Client: My target is a DUF2019 domain-containing protein from Bacteroidota: MTDPIQEYIRLACEHGECILNGDSKKGNKIHKALMKSINQIRKGTSETREAFYQLLNHNNDSVKIWTSTALLATLEREAVLALETIAQNNKDIFSLTASGTLDCWNKGILTHILDWRQSETAD

My starting antibody Fv is: VH: DVQLVESGGGLVQPGGSRKLSCSASGFTLSKYWMHWVRQAPEKGLEWVAYIQAVSGKKYYADTVKGRFTISRDDPKNTLFLQMTSLRSEDTAMYYCVRDDRIYSGVGLDFWGQGTTLTVSS VL: DIVMTQATSSVPVTPGESVSISCRSSKSLKNRLGNTLLYWFLQRPGQSPQLLIYRATNRFSGVPDRFSGSGSGTAFTLTISRLEAEDVGVYYCMQDLEDPYTFGAGTKLELK

This is the structural model for those sequences.
């Protein structure tokens, strides 16, 4: 049986590799799969959601960014801290992504980015 | 050496304004969450405000909301507290406090020596 | 707002003894990540506060091992073993689980 948390971690790590490799076609497919995965986790058991919260401490930067961005509205303090930690690591694409996410969040314009995490409008 | 030096206190009349400064050395102030905490004479500690490091988002105690503004000047490595509509209840020692949760996970780890504000008619 | 209660305002002490200081919170200080967000500070006479304990049980760097924190949920204790004269002052508990950060009223240790 596939653990939804382990599947999410696998997808987020693969997405991170696509960012590093510049493989936008594969990255876009994985992005869609990640949005579905997050929605499944949100609708899952409380045990599954608590396991997802713990991924804010994951050692992979792509997992941390995906998880913290998904949790900004729910666990703001913890998500901001995770993003600030990445933003201060210096000199890679993930630190720039984290900085940009925080800037958009502070300005109240992140709603366009958050819309990719909502259920499909056809629901 | 880490050092925080507050200044700008003194005597102010009710309804007046004052800007407190906190000069930081030995670390880059904008990389840390920074706080103001105050202590009325012979009283306990009261948190006043903080500013987050990267996001720059600001939070205030209800007792000062709308009257006080926390800010910083990153090139000068300096934290500020702009205070307006001062009341006698604002009389206190004001401390500049560093929060090292980003690097070590330890909040409120370094405190300045404070600057005294007295609001008296 | 989370209310932090230190029921005892003053404790007369003698060097060499062990003393415990209690703090209670109006709600659990455990966050969703499993951390207990309780802090202890000491303010010696004429000085600014200094951090002793973070996350309920961890000694801050440079704090002697005679200081120990314990407790969870809503009830917390700071214990000072083999108290020294320099340990006199006011001890504050604080929470940073939620904004606003809130402190207890303080417990003063005074030499007998």
């Amino acid at each position: 049986m596939t653990d939804p948390i382990q599947e999410y971690i696998r997808l987020a790590c693969e997405h991170g590799e696509c960012i590093l490799n510049g493989d936008s076609k594969k990255g876009n497919k994985i992005h869609k799969a990640l949005m579905k995965s997050i929605n499944q986790i949100r609708k899952g058991t409380s045990e599954t959601r608590e396991a997802f919260y713990q991924l804010l401490n994951h050692n992979n930067d792509s997992v941390k960014i995906w998880t913290s961005t998904a949790l900004l509205a729910t666990l703001e303090r913890e998500a901001v801290l995770a993003l600030e930690t990445i933003a201060q690591n210096n000199k890679d694409i993930f630190s720039l992504t984290a900085s940009g996410t925080l800037d958009c969040w502070n300005k109240g314009i992140l709603t366009h980015i958050l819309d990719w995490r909502q259920s499909e409008t056809a629901d | 050496d880490v050092q925080l030096v507050e200044s700008g206190g003194g005597l102010v009349q009710p309804g007046g304004s004052r800007k407190l400064s906190c000069s930081a050395s030995g670390f880059t102030l904008s990389k840390y969450w920074m706080h103001w905490v105050r202590q009325a004479p012979e009283k306990g500690l009261e948190w006043v405000a903080y500013i987050q490091a990267v996001s720059g988002k600001k939070y205030y105690a209800d007792t000062v909301k709308g009257r006080f503004t926390i800010s910083r000047d990153d090139p000068k490595n300096t934290l500020f507290l702009q205070m307006t509509s001062l009341r006698s209840e604002d009389t206190a020692m004001y401390y500049c406090v560093r929060d090292d949760r980003i690097y070590s996970g330890v909040g409120l780890d370094f405190w300045g020596q404070g600057t005294t504000l007295t609001v008296s008619s | 707002d989370i209310v932090m209660t230190q029921a005892t305002s003053s404790v007369p002490v003698t060097p060499g003894e062990s003393v415990s200081i209690s703090c209670r919170s109006s709600k659990s200080l455990k966050n969703r990540l499993g951390n207990t967000l309780l802090y202890w500070f000491l303010q010696r006479p004429g000085q600014s506060p200094q951090l002793l304990i973070y996350r309920a049980t961890n000694r801050f760097s440079g704090v002697p091992d005679r200081f120990s924190g314990s407790g969870s949920g809503t009830a917390f204790t700071l214990t000072i073993s083999r108290l020294e004269a320099e340990d006199v002052g006011v001890y504050y508990c604080m929470q940073d689980l939620e904004d606003p950060y809130t402190f207890g009223a303080g417990t003063k240790l005074e030499l007998k």

How does it sit?

Consultant: The structures and binding effects here are all computed predictions, not measurements. Numbering is sequential along each chain.

The Fv covers a mostly helical surface. Heavy-chain W33, V54 and I102 gather around target E84, while heavy-chain K31 and Y103 reach target Q88. Heavy-chain K57 pairs with target E76, and the light-chain loops meet target Y53 and R77.

Client: Which binds more strongly, this design or a mutant with heavy-chain V54P, I102F and Y103F?

Consultant: The starting design, by a wide predicted margin. V54 nestles against target E84, A87, Q88 and L102, I102 touches target L81 and E84, and Y103 hydrogen-bonds to Q88. The mutant has no reliable pose. Proline removes a backbone NH and F103 lacks the hydroxyl, but no single replacement can be blamed.

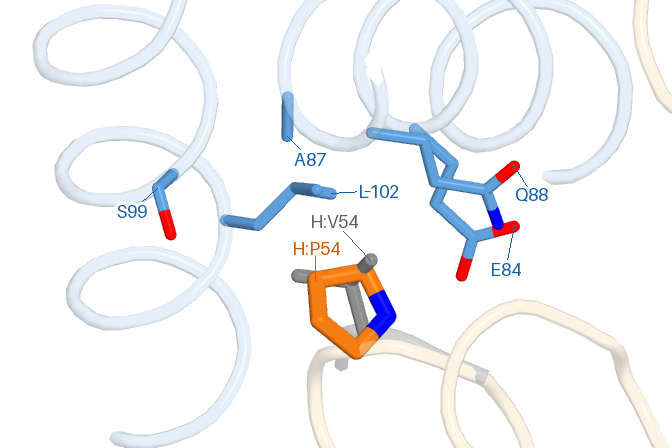
Heavy-chain V54P near target E84, A87, Q88 and L102, with the old side chain gray, the new orange and target residues blue. Dashes in these pictures mark polar contacts in a single prediction; the discussion ignores those that don't recur across predictions.

Client: Does heavy-chain K57T weaken the interaction?

Consultant: Yes, it is predicted to. Lysine forms a salt bridge with target E76, which short, neutral threonine cannot reproduce. That may explain the loss, though the mutant's placement is uncertain.

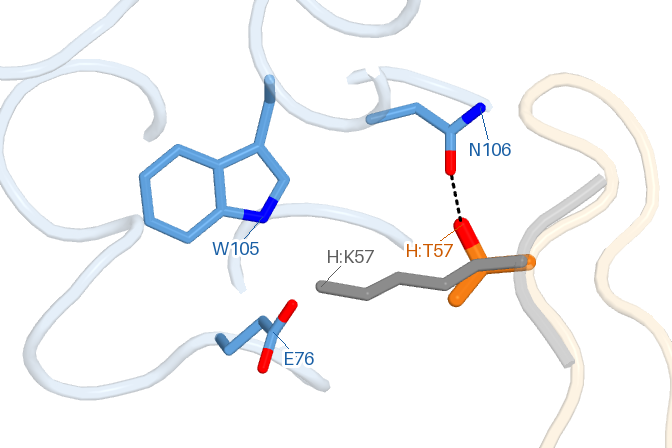
Heavy-chain K57T near target E76, W105 and N106.

Client: Does light-chain D99E impair binding?

Consultant: No, predicted binding improves, and this becomes the incumbent, the design we build on. Aspartate's salt bridge to target R77 gives way to a glancing contact, while light-chain Y101 switches from packing against R77 to hydrogen-bonding with it. The longer acid may help indirectly.

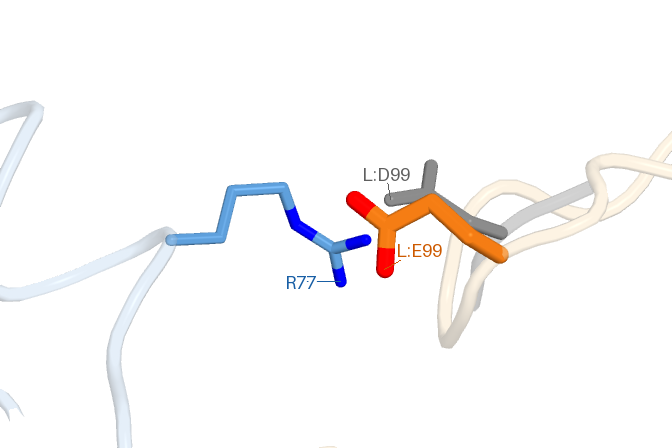
Light-chain D99E beside target R77.

Client: Would heavy-chain K58T bind any differently from the incumbent?

Consultant: Yes, more weakly, as modelled. K58 has no lasting target contact and the mutant cannot be placed confidently, so contacts do not explain this.

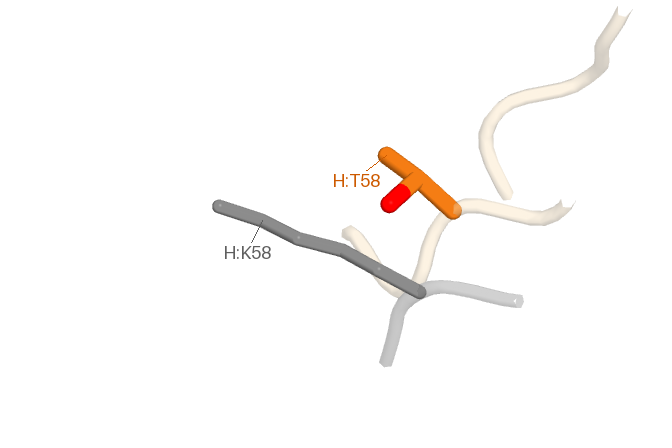
Heavy-chain K58T, with no target residue close enough to draw.

Client: Will heavy-chain K31R, Q52R and A53T let it engage more strongly?

Consultant: Yes, far more strongly in the prediction, and all three carry forward. Q52 only grazes target V80 and E84, whereas the longer, positive R52 lies against V80 and forms a salt bridge with target E76. T53 trades alanine's backbone bond to E84 for packing there and a hydrogen bond to target Q88. R31 keeps lysine's Q88 contacts. The new polar pairings plausibly help, but the credit belongs to the set.

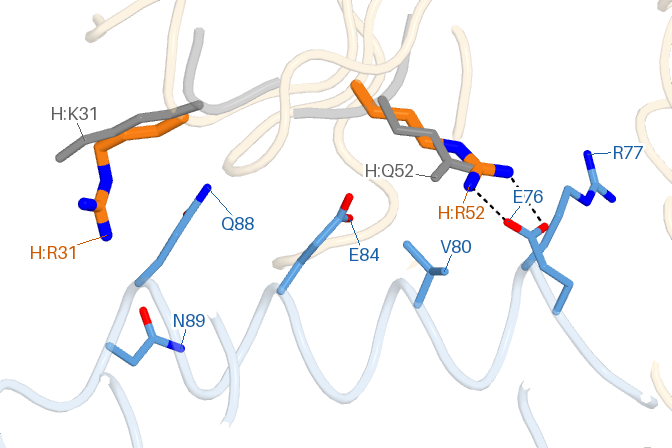
Heavy-chain Q52R and K31R with target E76, V80, E84 and Q88.

Client: How does light-chain D96Y rank against the incumbent?

Consultant: The incumbent is predicted to bind far more strongly. D96 makes a backbone hydrogen bond with target R77. A bulky ring might distort that loop, although there is no dependable mutant pose to confirm it.

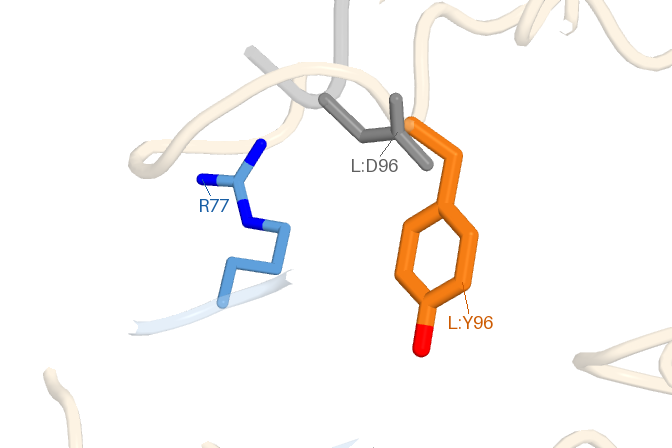
Light-chain D96Y beside target R77.

Client: Do heavy-chain Y59L and R101T with light-chain L97S weaken the interaction?

Consultant: Yes, the computed loss is large. T101 keeps arginine's contact with target L81 and removes a positive charge near target R77, which sounds helpful. However, S97 loses the backbone bond to R77, L59 loses a faint contact with target E76, and the pose shifts, parting heavy-chain R31 from target Q88. The individual effects remain unresolved.

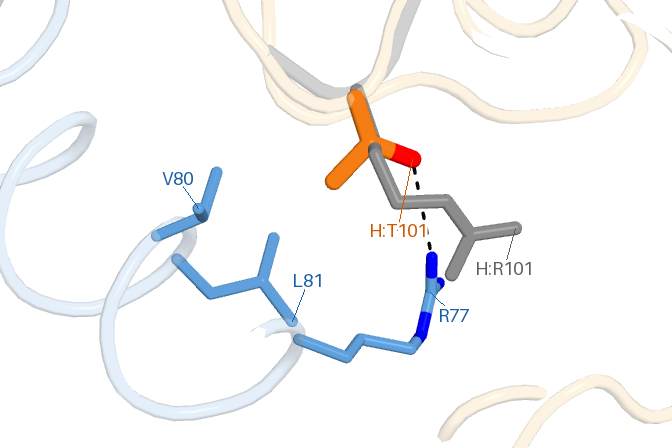
Heavy-chain R101T, overlaid near target R77, V80 and L81.

Client: Does heavy-chain I102R impair binding?

Consultant: Yes, predicted binding is badly impaired. Isoleucine rests against target E84, but arginine finds no steady partner despite its opposite charge. The Fv shifts, and heavy-chain W33 and T53 lose their E84 packing. Compact, nonpolar bulk seems to fit better here.

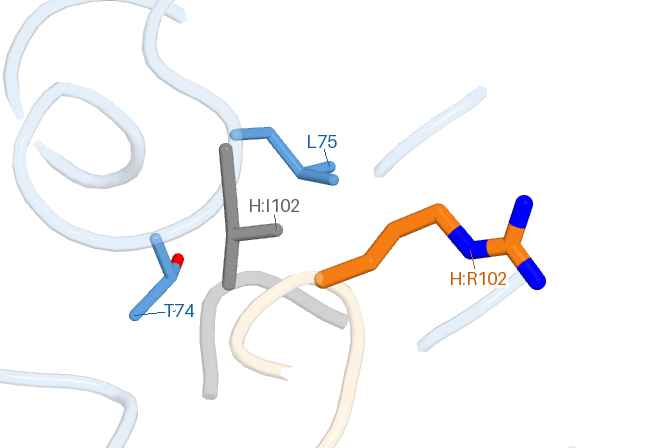
Heavy-chain I102R, overlaid near target T74 and L75.

Client: Would light-chain R32G make any difference?

Consultant: Yes, it is expected to bind more strongly, and becomes the incumbent. Arginine leans on target Y53 and L75 and pairs with target E120, while glycine merely brushes the first two. Light-chain Y101 gains packing against target R77. Glycine may let the loop settle, but the contacts do not clearly explain the gain.

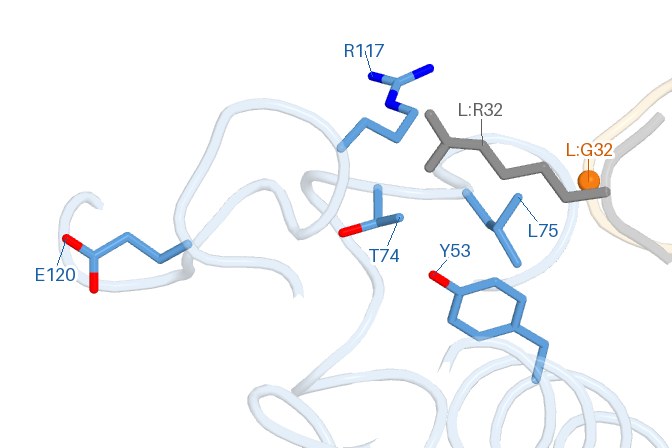
Light-chain R32G with target Y53, L75 and E120.

Client: Will heavy-chain R31L with light-chain N31K and G32R strengthen engagement?

Consultant: No, it is predicted to be much weaker, with no trustworthy pose. Leucine cannot make arginine's side-chain hydrogen bond to target Q88, lysine may disrupt asparagine's bond to target E78, and G32R undoes a favorable replacement. Any of these could contribute.

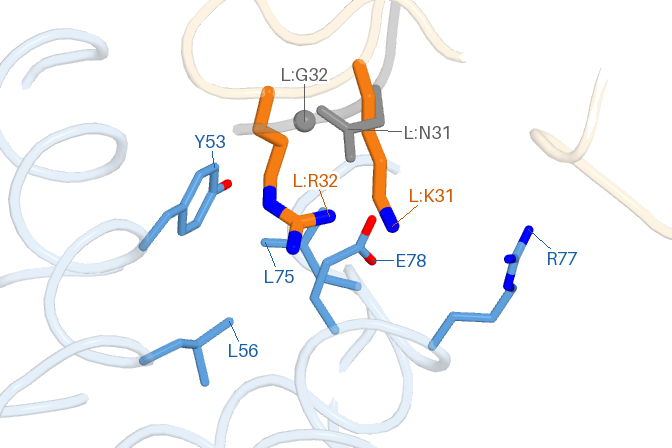
Light-chain G32R and N31K, overlaid near target Y53, L75 and E78.

Client: Which is stronger, the incumbent or heavy-chain R52Y, T53H and I102D?

Consultant: The incumbent, by far, in the prediction. The mutant's position is unresolved, but tyrosine cannot keep the salt bridge to target E76, histidine may crowd threonine's place by target Q88, and aspartate could repel target E84, where isoleucine packs.

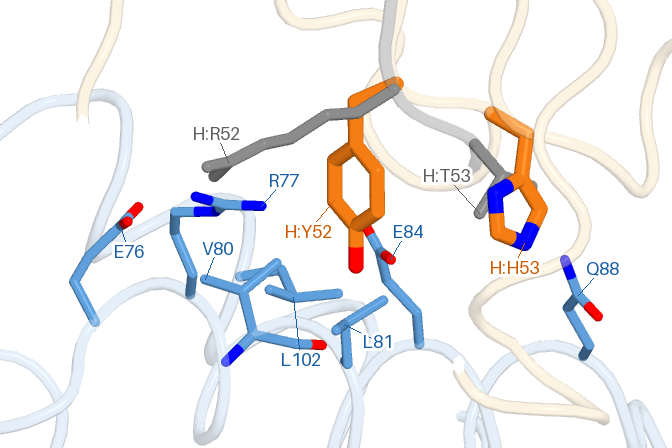
Heavy-chain R52Y and T53H, overlaid near target E76, V80, E84 and Q88.

Client: Do heavy-chain R52Q and T53A with light-chain G32K weaken the interaction?

Consultant: Yes, greatly, as modelled. Q52 and A53 only skim the target, giving up the E76 salt bridge and Q88 hydrogen bond, while K32 gains packing against target Y53 and L75. This fits a role for R52 and T53, though losing glycine may also cost something.

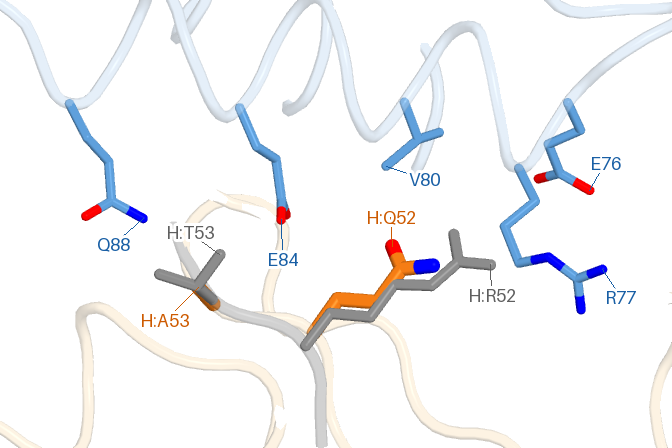
Heavy-chain R52Q and T53A with target E76, V80, E84 and Q88.

Client: Does heavy-chain V106T impair binding?

Consultant: No, predicted binding is about the same, and the incumbent stays. Neither of these similarly sized side chains holds a target contact, which probably explains the tolerance.

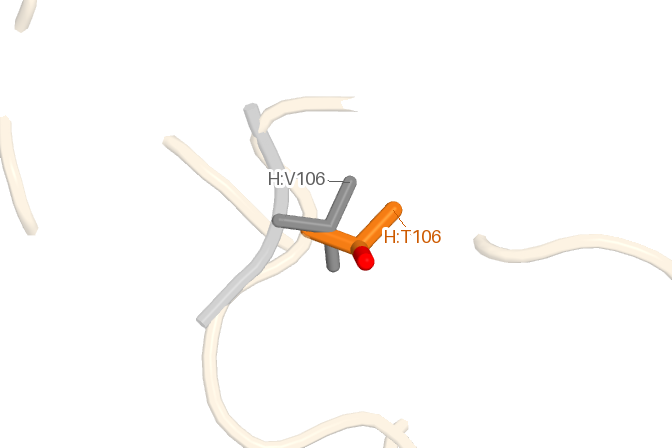
Heavy-chain V106T, with no target residue close enough to draw.

Client: Would heavy-chain R31L alone bind differently?

Consultant: Yes, far more weakly, by prediction. Leucine keeps the backbone bond to target Q88 but loses arginine's side-chain hydrogen bond and packing there. This suggests that the long, polar side chain itself matters.

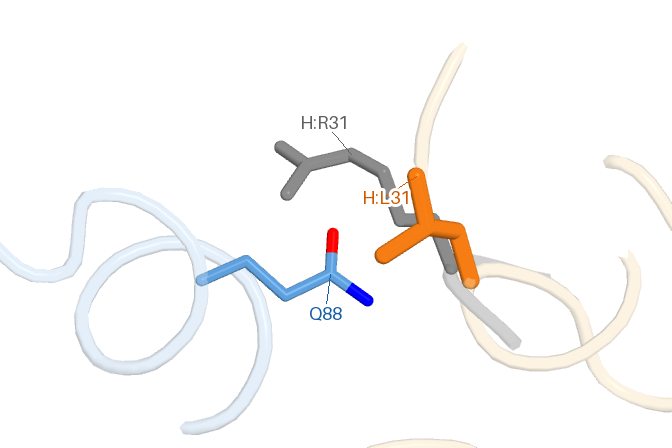
Heavy-chain R31L beside target Q88.

Client: Will heavy-chain R31K with light-chain L33V and D96Y engage more strongly?

Consultant: No, modelled engagement falls sharply, and no clear pose emerges. Lysine may not match arginine's bonding to target Q88, and valine may fall short of target Y53 and E78, which leucine reaches. D96Y is already damaging alone, so the other two cannot be judged.

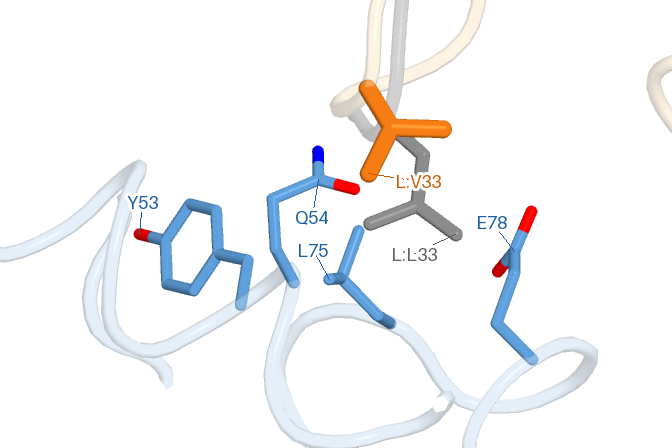
Light-chain L33V, overlaid near target Y53, Q54, L75 and E78.

Client: How does heavy-chain T53P rank against the incumbent?

Consultant: Far below it in predicted strength. Proline still touches target E84 but loses threonine's hydrogen bond to target Q88. Heavy-chain R52 also loses its salt bridge to target E76, so the rigid ring may disturb its neighbor.

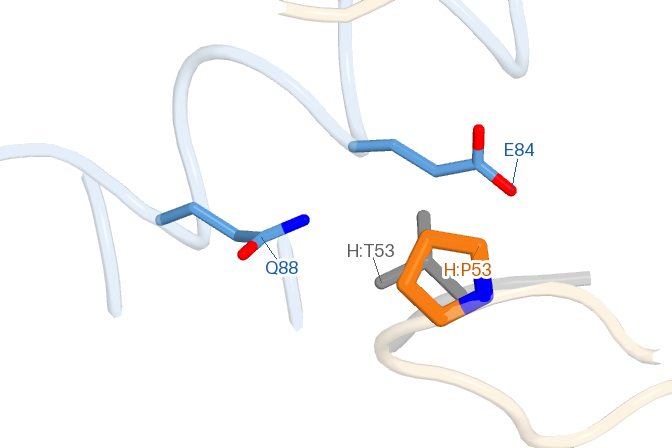
Heavy-chain T53P with target E84 and Q88.

Client: Which design is best overall?

Consultant: The one carrying heavy-chain K31R, Q52R and A53T with light-chain R32G and D99E. It has a confidently modelled interface and is predicted to bind far more strongly than the start: VH: DVQLVESGGGLVQPGGSRKLSCSASGFTLSRYWMHWVRQAPEKGLEWVAYIRTVSGKKYYADTVKGRFTISRDDPKNTLFLQMTSLRSEDTAMYYCVRDDRIYSGVGLDFWGQGTTLTVSS VL: DIVMTQATSSVPVTPGESVSISCRSSKSLKNGLGNTLLYWFLQRPGQSPQLLIYRATNRFSGVPDRFSGSGSGTAFTLTISRLEAEDVGVYYCMQDLEEPYTFGAGTKLELK

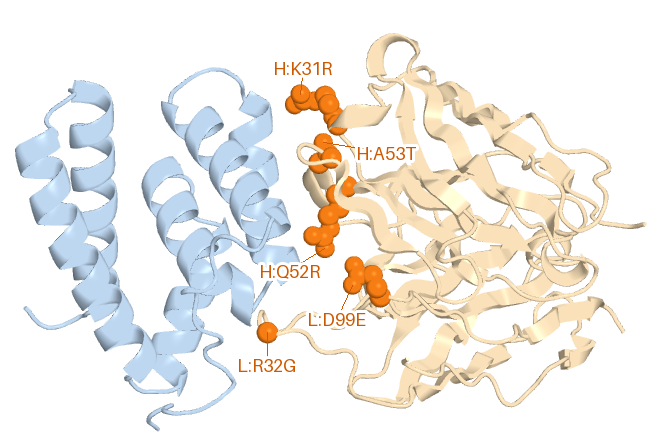
The final complex, with the target pale blue, the binder pale orange and side chains that differ from the start as orange spheres.

Client: What does this target want from a binder?

Consultant: The predictions favor hydrogen-bonding side chains around target Q88, supplied by heavy-chain R31, T53 and Y103, and a long positive one, heavy-chain R52, toward target E76. Around target E84 they favor close packing from uncharged heavy-chain W33, T53, V54 and I102.

Target R77 is held by light-chain Y101 and by backbone bonds with light-chain D96 and L97, while light-chain N31 and L33 cover target E78 and Y53. Glycine is preferred to arginine at light-chain 32 and glutamate to aspartate at light-chain 99, although each sacrifices a salt bridge.

The predictions argue against leucine at heavy-chain 31, proline at 53, threonine at 57 or 58, and arginine at 102, as well as tyrosine at light-chain 96. An opposite charge nearby seems useful only when the side chain also fits.